Designing a minibinder for a Micromonosporaceae alpha/beta fold hydrolase

The target is an alpha/beta fold hydrolase from Micromonosporaceae, or possibly one domain of it. Its binding site combines a strand near the start of the chain with surrounding helices and loops. All structures and binding outcomes here are computed, not measured.

Target sequence: MGRAGVVGQSLGGHTALLTAARHPELVSRLVLAEAGPQGPDDDTVGMIDRWLGDWPIPFPDRDAAAACLGGGRVGAAWAGGLRHRPGGWYPAFDRDVMVATVAAAVGARWDDFARIRCPILVVRAGDGVLRTDEYARMRRHPTVTAVEIPEAGHDVHLDSPQRWRTVVRDFLSLST

Starting binder, 67 residues: LNVNFDEPILVEDSDGNKYYVIFIDLGSGFNTIIIFADKDKELARKVKEAIIEVLIDEKAYLIYIVR

Predicted complex (target, then binder):
């Protein structure tokens, strides 16, 4: 039976990690970008709640939203997720639901991580949020290959897209 | 959780390898999950379903399907 490679960044990495741990028959390779089994803490939940609450919704257009939400590729990615409605551009998500989703990821999942048997690629940014102690502990896992992209921030796939694509493509192309 | 589920897309890399890719956006880039299912579109859908099951089990069960 064929199995799939799964790639997750940040909170998506948390979900990808759990999927690989709980469905080993489906996941043949796992990529964790700026993500680890420690998960967010309560301070992170609070910061995200405050950040989302400060969004000046509705935005008048996607260009204004992109500039407000960080600019460059990161701002464009956030703006790309907005929905047009009467009055302007709104998030596709409910703030309280998103905050609750982040809060649900609080708490370490090191036991799930240890159960993963497939090859794991860990991609860490030079200016990201994956902590040094968490990264070091992840590298003790027998199937982990680890790569740092020192020029990238938390959104490694947007900050260094060519390096990101090469690293992920090579990992997914390796024999089982 | 507001989840954007797209149909699998066949993608070819520069070496001619073909993959089915599903982009799952769990709220405008907070949760970007990319599924690579080698040659098997049904496998990619099973993985998508497993991801949803994990989200429900973790009590992120307010899920909207946006297409």
């Amino acid at each position: 039976m064929g199995r799939a490679g799964v790639v997750g960044q940040s909170l998506g990495g948390h979900t990808a990690l759990l999927t690989a741990a709980r469905h080993p028959e489906l996941v043949s390779r796992l990529v964790l970008a700026e993500a680890g089994p420690q998960g967010p803490d309560d301070d992170t939940v609070g910061m995200i709640d405050r950040w989302l609450g400060d969004w000046p919704i509705p935005f008048p257009d996607r260009d204004a939203a992109a500039a407000c939400l960080g600019g460059g590729r990161v701002g464009a990615a956030w703006a790309g997720g907005l929905r047009h409605r009467p009055g302007g551009w709104y998030p596709a998500f409910d703030r309280d639901v998103m905050v609750a989703t982040v809060a649900a990821a609080v708490g370490a999942r090191w036991d799930d991580f240890a159960r993963i048997r497939c090859p794991i690629l860990v991609v860490r940014a030079g200016d990201g949020v994956l902590r040094t102690d968490e990264y070091a502990r992840m590298r003790r896992h027998p199937t982990v290959t680890a790569v740092e992209i020192p020029e990238a921030g938390h959104d490694v796939h947007l900050d260094s897209p060519q390096r990101w694509r090469t690293v992920v493509r090579d990992f997914l192309s390796l024999s089982t | 959780l507001n989840v954007n589920f797209d149909e699998p897309i066949l993608v070819e890399d520069s070496d001619g390898n073909k993959y089915y890719v599903i982009f799952i956006d769990l709220g405008s880039g907070f949760n970007t999950i990319i599924i690579f299912a080698d040659k098997d579109k049904e496998l990619a859908r099973k993985v998508k379903e497993a991801i949803i099951e994990v989200l429900i089990d973790e009590k992120a069960y307010l899920i909207y399907i946006v297409r």

The binder's third strand pairs with the target's Gly5, Val7 and Gln9 through backbone hydrogen bonds, while its helix lies against the target's Leu18, Thr19 and His23. Each step applies one or more swaps to the working design, the best binder so far. Swapped residues always belong to the binder.

Step 1. Lys46, in the helix, only grazes the target's Leu26. What does reversing its charge with K46E do?

Result: Predicted binding is essentially unchanged, and the swap is not kept. Glu46 also grazes Leu26, so charge probably matters little here.

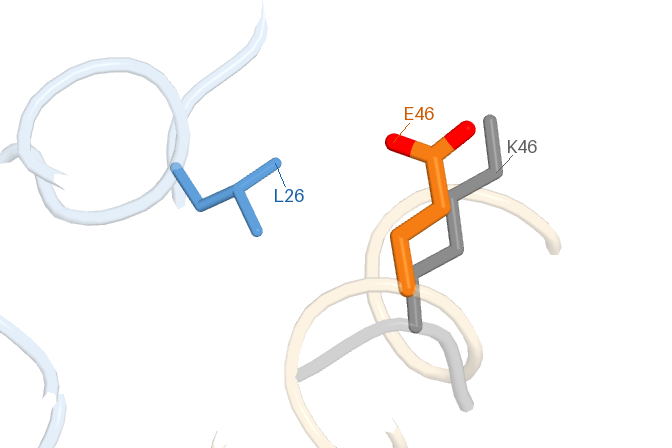
K46E beside the target's Leu26, with the old side chain gray, the new one orange and the target blue. Throughout, dashed lines are the polar contacts of just the one model drawn; some don't hold up in repeat predictions, and the text doesn't count them.

Step 2. Asn31, in the third strand, touches the target's Leu11 and hydrogen-bonds to its Gly12 backbone. Helix residue Val54 rests on the target's Leu18 and Thr19, and fourth-strand Val66 skims its Arg83. How do N31M, V54N and V66F fare?

Result: The design ranks worse and is dropped. It has no reliable modelled placement. Losing a hydrogen bond or putting a polar amide against Leu18 could contribute, but neither is tested alone.

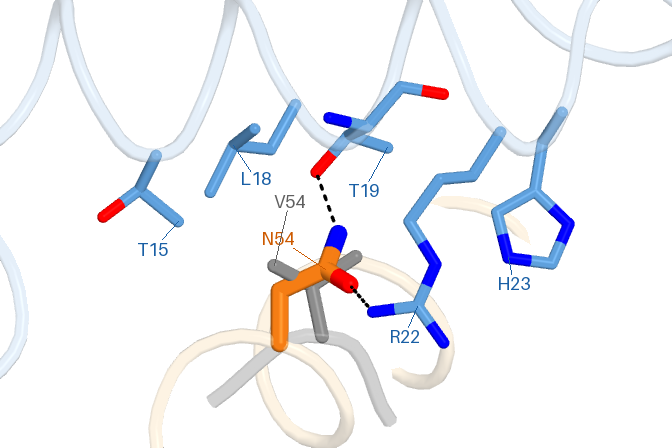
V54N near the target's Leu18, Thr19 and Arg22.

Step 3. Loop residue Ile56 has no lasting target contact. Does trimming it with I56V matter?

Result: It ranks about the same, and the working design stays. Valine makes no lasting contact either, which probably explains the indifference.

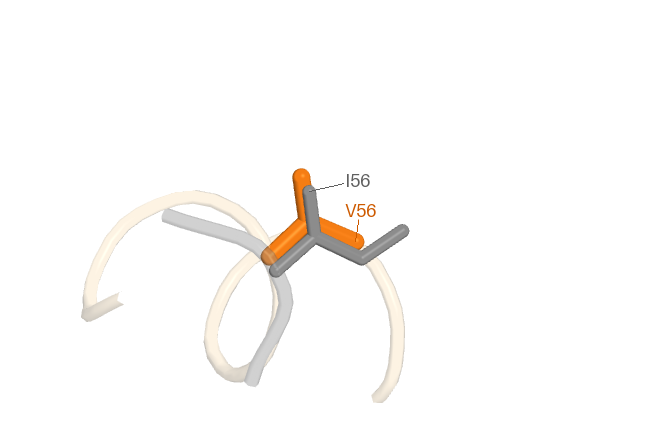
I56V, with no target residue close enough to show.

Step 4. Helix residue Leu43 covers the target's Gly2, Arg3 and Ala4. Strand residues Tyr19 and Leu62 brush its Ser173 and Val97, respectively. What follows from Y19Q, L43S and L62E?

Result: Predicted binding is about unchanged, and none is kept. Ser43 retains only Arg3, and Glu62 has no regular partner. However, Gln19 meets the target's Leu174, and the binder's Lys46 and Val47 settle against the target's Leu26, so gains may offset losses.

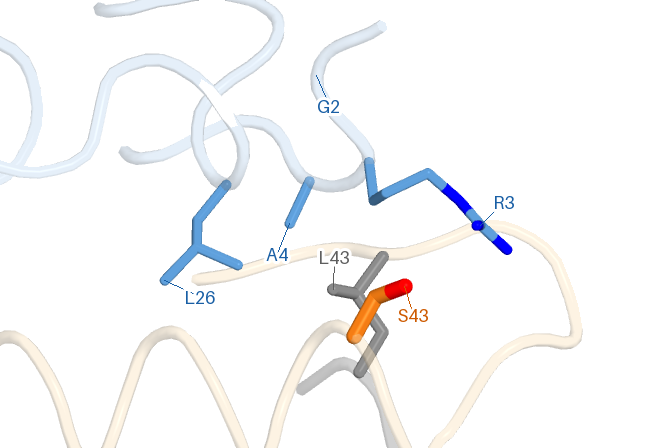
L43S beside the target's Gly2, Arg3, Ala4 and Leu26.

Step 5. Ala50, in the helix, sits against the target's His23. What happens with A50Y?

Result: The design ranks far worse and is discarded. No dependable bound arrangement emerges. The likely reason is crowding, with an aromatic ring forced into a space that suits a methyl group.

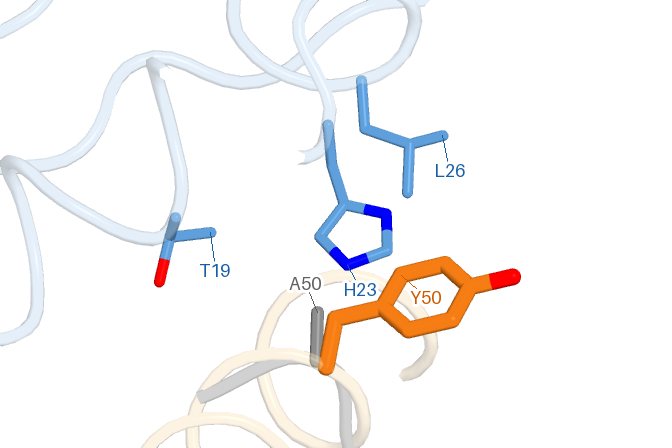
A50Y near the target's Thr19, His23 and Leu26.

Step 6. Terminal Leu1 has no regular partner, and Ala50 faces the target's His23. Third-strand Phe36 pairs with the target's Gly5 backbone and leans on its Val7 and Leu172. How do L1E, F36L and A50L compare?

Result: Predicted binding is greatly reduced, and the swaps are dropped. The binder cannot be placed with confidence. Crowding at position 50 would fit again, though the other swaps may share the blame.

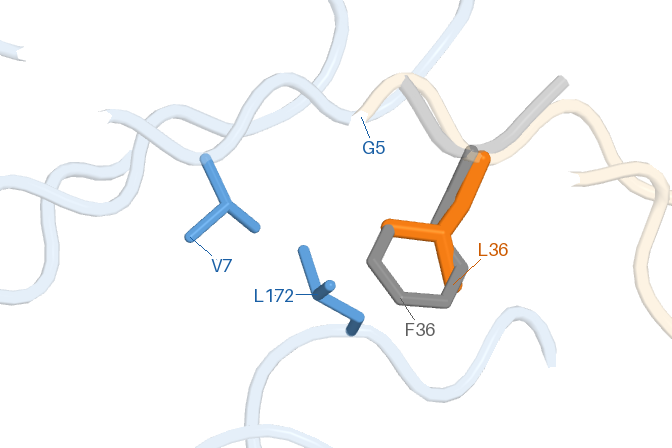
F36L with the target's Gly5, Val7 and Leu172.

Step 7. Loop residue Ile24 makes no persistent target contact. What does adding a negative charge with I24D do?

Result: It ranks better and becomes the working design. Asp24 has no persistent partner either, although the binder's Ser14 gains a hydrogen bond to the target's Thr176 backbone. A polar residue may suit this loop, but its contacts do not explain the gain.

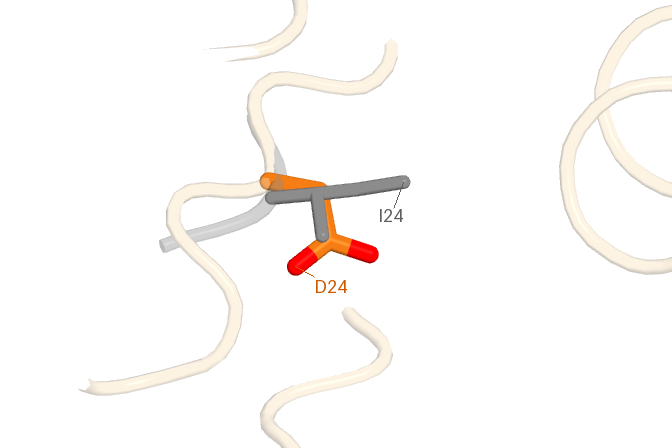
I24D, with no target residue within drawing range.

Step 8. Val54 lies against the target's Leu18 and Thr19. What comes of lengthening it with V54L?

Result: Predicted binding is reduced, so the swap is set aside. Leu54 keeps both partners and adds the target's Arg22. Elsewhere, the binder's Phe30 reaches the target's Leu11, while the binder's Asp15 loses a hydrogen bond to the target's Ser175. These mixed changes give no clear cause.

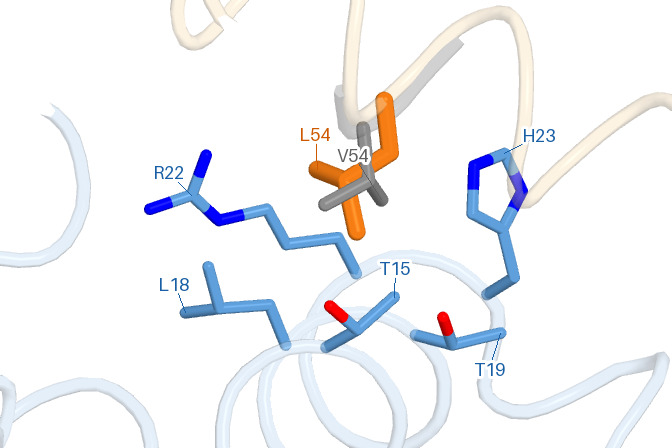
V54L among the target's Thr15, Leu18, Thr19 and Arg22.

Step 9. Second-strand Tyr19 now rests on the target's Leu174, while nearby Val21 and loop residue Glu7 lack regular partners. How do E7K, Y19M and V21T fare?

Result: Predicted binding is improved, and all three carry forward. None of the new residues holds a target contact, and binder residues 13 to 15 release the target's tail. Meanwhile, the binder's Phe30, Ile33 and Phe36 gain packing against the target's Val102, Ala16 and Gly5, respectively, suggesting an indirect benefit.

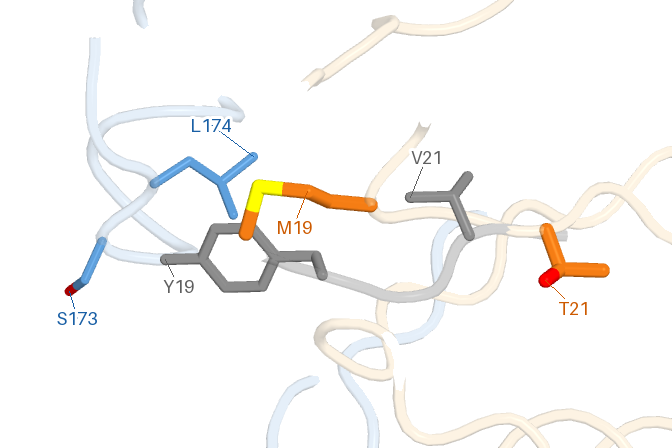
Y19M and V21T near the target's Ser173 and Leu174.

Step 10. Third-strand Thr32 lightly touches the target's strand, and Leu43 covers the target's Gly2 to Ala4. Loop residue Glu58 contacts the target's Leu18 and forms salt bridges with its Arg22 and Arg109. What do T32I, L43I and E58D do?

Result: The design ranks far worse and is dropped. Ile32 still touches only lightly, Ile43 keeps just Arg3, and the shorter Asp58 retains both salt bridges but leaves Leu18. The binder's Phe30 also loses the target's Val102. Thinner packing may be responsible, though no single swap can be blamed.

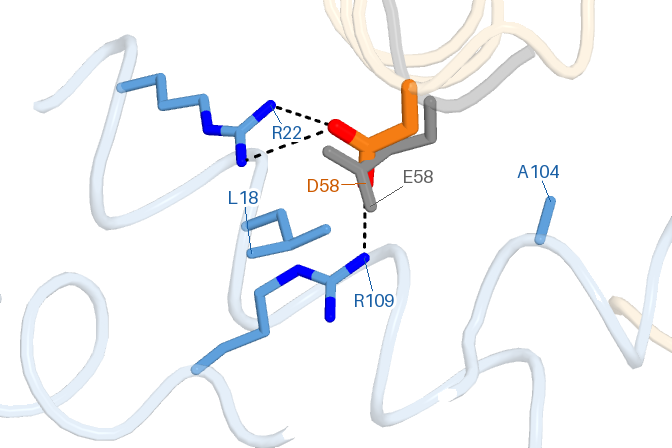
E58D with the target's Leu18, Arg22 and Arg109.

Step 11. Val54 contacts the target's Leu18 and Thr19, while Ile56 and fourth-strand Leu62 have no lasting partners. What happens when V54L, I56V and L62N come together?

Result: The combination ranks far better and becomes the working design. The binder shifts, with Leu54 adding the target's Thr15 and Val56 reaching its Ala100 and Thr101, while Asn62 remains unengaged. The binder's Leu1 now meets the target's Leu172, and the binder's Phe5 meets the target's Arg165 and Val168, although binder residues Ser28 and Phe30 give up some packing. Neither V54L nor I56V helps alone on earlier working designs, so the gain probably depends on the combination, the intervening swaps or both.

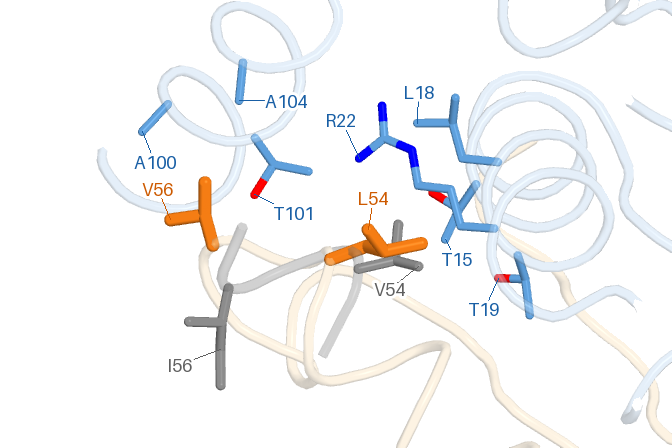
V54L and I56V with the target's Thr15, Leu18, Thr19, Ala100 and Thr101.

Step 12. Loop residue Asp6 now forms salt bridges with the target's Arg165 and Arg169, and Asp24 pairs with that same Arg165 while touching the target's Pro161. Phe36 covers the target's Gly5, Val7 and Leu172. How do D6I, D24N and F36S compare?

Result: Predicted binding is greatly reduced, and the working design stays. Ile6 and Asn24 disengage, while Ser36 keeps only its Gly5 contacts. The binder shifts, losing packing at its Leu1 and Phe5, though its Glu58 regains salt bridges to the target's Arg22 and Arg109. Removing the acids and removing the ring could both be costly.

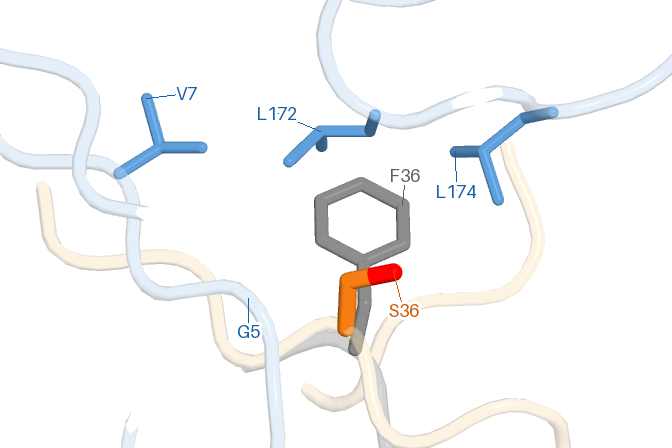
F36S near the target's Gly5, Val7 and Leu172.

Step 13. Phe36 lies on the target's Gly5, Val7 and Leu172, Leu54 on its Thr15, Leu18 and Thr19, and loop residue Tyr61 on its Leu11, Gly12 and Thr101. What follows from F36Y, L54M and Y61H?

Result: This design ranks far worse and is discarded. Met54 keeps the same partners, but Tyr36 loses Val7 and His61 merely skims the target's Val97. The binder moves, gaining contacts at its Asp15 and Phe30 but shedding others at its Leu1 and Phe5. More polar rings may suit these largely nonpolar patches poorly.

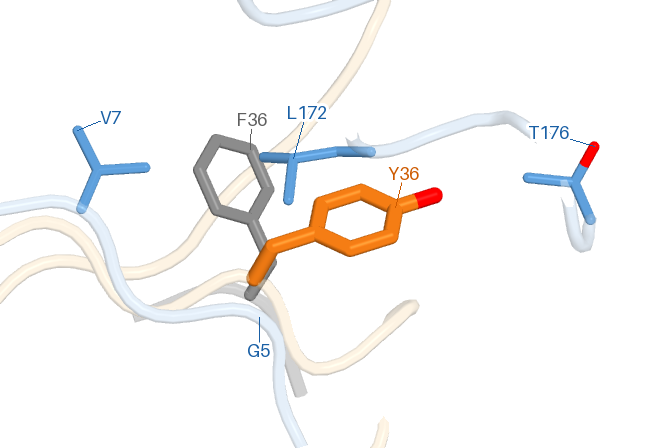
F36Y beside the target's Gly5, Val7 and Leu172.

Step 14. Third-strand Ile34 meets the target's Val7 through both backbone hydrogen bonding and side-chain packing. What does I34E do?

Result: Predicted binding is sharply reduced, so isoleucine stays. Glu34 preserves the backbone pairing but loses the packing, and a new backbone bond from the binder's Leu1 to the target's Leu172 does not compensate. A charge beside nonpolar valine is probably expensive to shield from water.

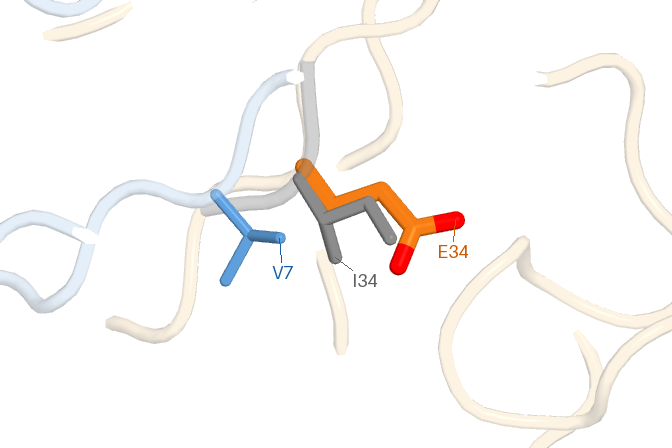
I34E next to the target's Val7.

Step 15. Loop residue Phe23 rests on the target's Trp164, Arg165 and Val168. Asp24 engages the target's Pro161 and Arg165, and Leu54 its Thr15, Leu18 and Thr19. How do F23P, D24S and L54E fare?

Result: The design ranks worse and is not kept. Pro23 loses contact, Ser24 trades the Arg165 salt bridge for a hydrogen bond and packing, and Glu54 leaves both threonines while pairing with the target's Arg22. The binder's Ile34 also loses its packing against the target's Val7. The new polar contacts apparently cannot replace what is lost.

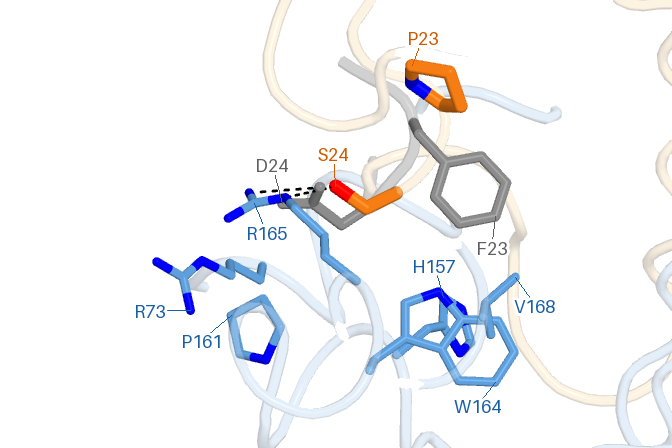
D24S and F23P near the target's Pro161, Trp164, Arg165 and Val168.

Step 16. Ile34 contacts the target's Val7, helix residue Ile51 its Thr19, and loop residue Ala60 its Met98 and Thr101. What comes of I34Y, I51L and A60D?

Result: Predicted binding is greatly reduced, and all three are dropped. Tyr34 keeps Val7, Leu51 adds the target's Thr15, and Asp60 adds its Val97 and a hydrogen bond to Thr101. These contacts do not explain the loss, though bulk at position 34 or a partly buried charge at 60 might.

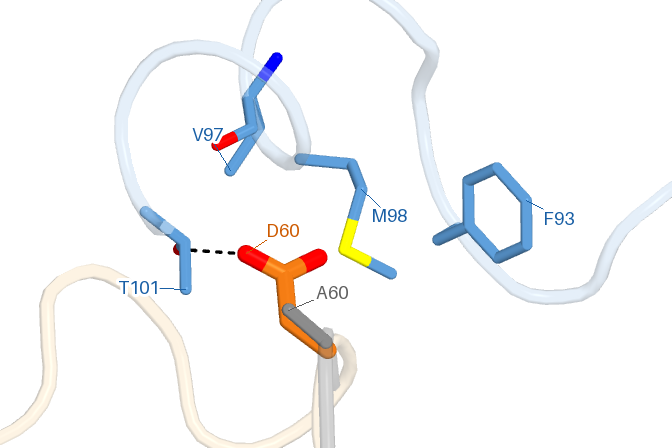
A60D among the target's Val97, Met98 and Thr101.

Step 17. In the binder's loops, Leu1 lies on the target's Leu172 and Ser173, Leu26 grazes its His157, and Leu55 touches its Thr15. What do L1N, L26M and L55F do?

Result: The design ranks worse, leaving the working design in place. Asn1 touches only lightly and Met26 has no regular partner. Phe55 adds the target's Leu18, Ala104 and Ala105, but among other rearrangements the binder's Leu54 and Ile34 lose packing against the target's Thr15 and Val7, respectively. The larger ring may gain contacts at the expense of existing ones.

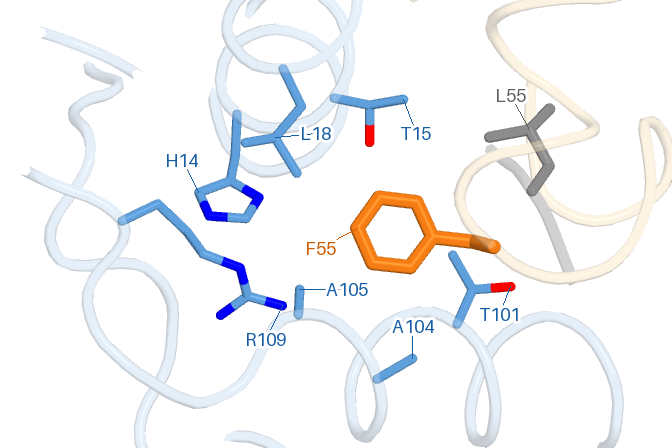
L55F with the target's Thr15, Leu18, Ala104 and Ala105.

The best design overall comes from step 11 and carries E7K, Y19M, V21T, I24D, V54L, I56V and L62N. It ranks far better than the start, and its interface is predicted with confidence.

Final binder: LNVNFDKPILVEDSDGNKMYTIFDDLGSGFNTIIIFADKDKELARKVKEAIIELLVDEKAYNIYIVR

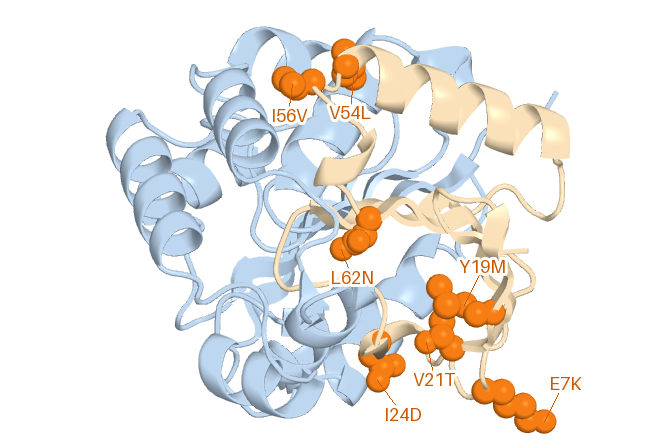
The final complex, with the target pale blue, the binder pale orange and the side chains that differ from the start as orange spheres.

The predictions favor a binder strand whose positions 32, 34 and 36 pair with the target's Gln9, Val7 and Gly5, with nonpolar isoleucine at 34 and phenylalanine at 36 covering Val7. Nearby, the binder's aromatic Phe30 and Tyr61 lie against the target's Leu11. Along the binder's helix and following loop, the preference is for small alanine at 50, facing the target's His23, and aliphatic side chains at 51, 54, 55, 56 and 60. Against the target helix bearing Arg165 and Arg169, the favored design places acids at 6 and 24 and phenylalanines at 5 and 23.

The clearest things to avoid, each predicted from a lone swap, are a bulky ring at 50 and a negative charge at 34. Grouped swaps also argue, less directly, against replacing Phe36, making position 54 polar or removing the acids at 6 and 24. Leucine at 54 is favored only in the company of other changes, and extra contacts alone do not ensure improved predicted binding.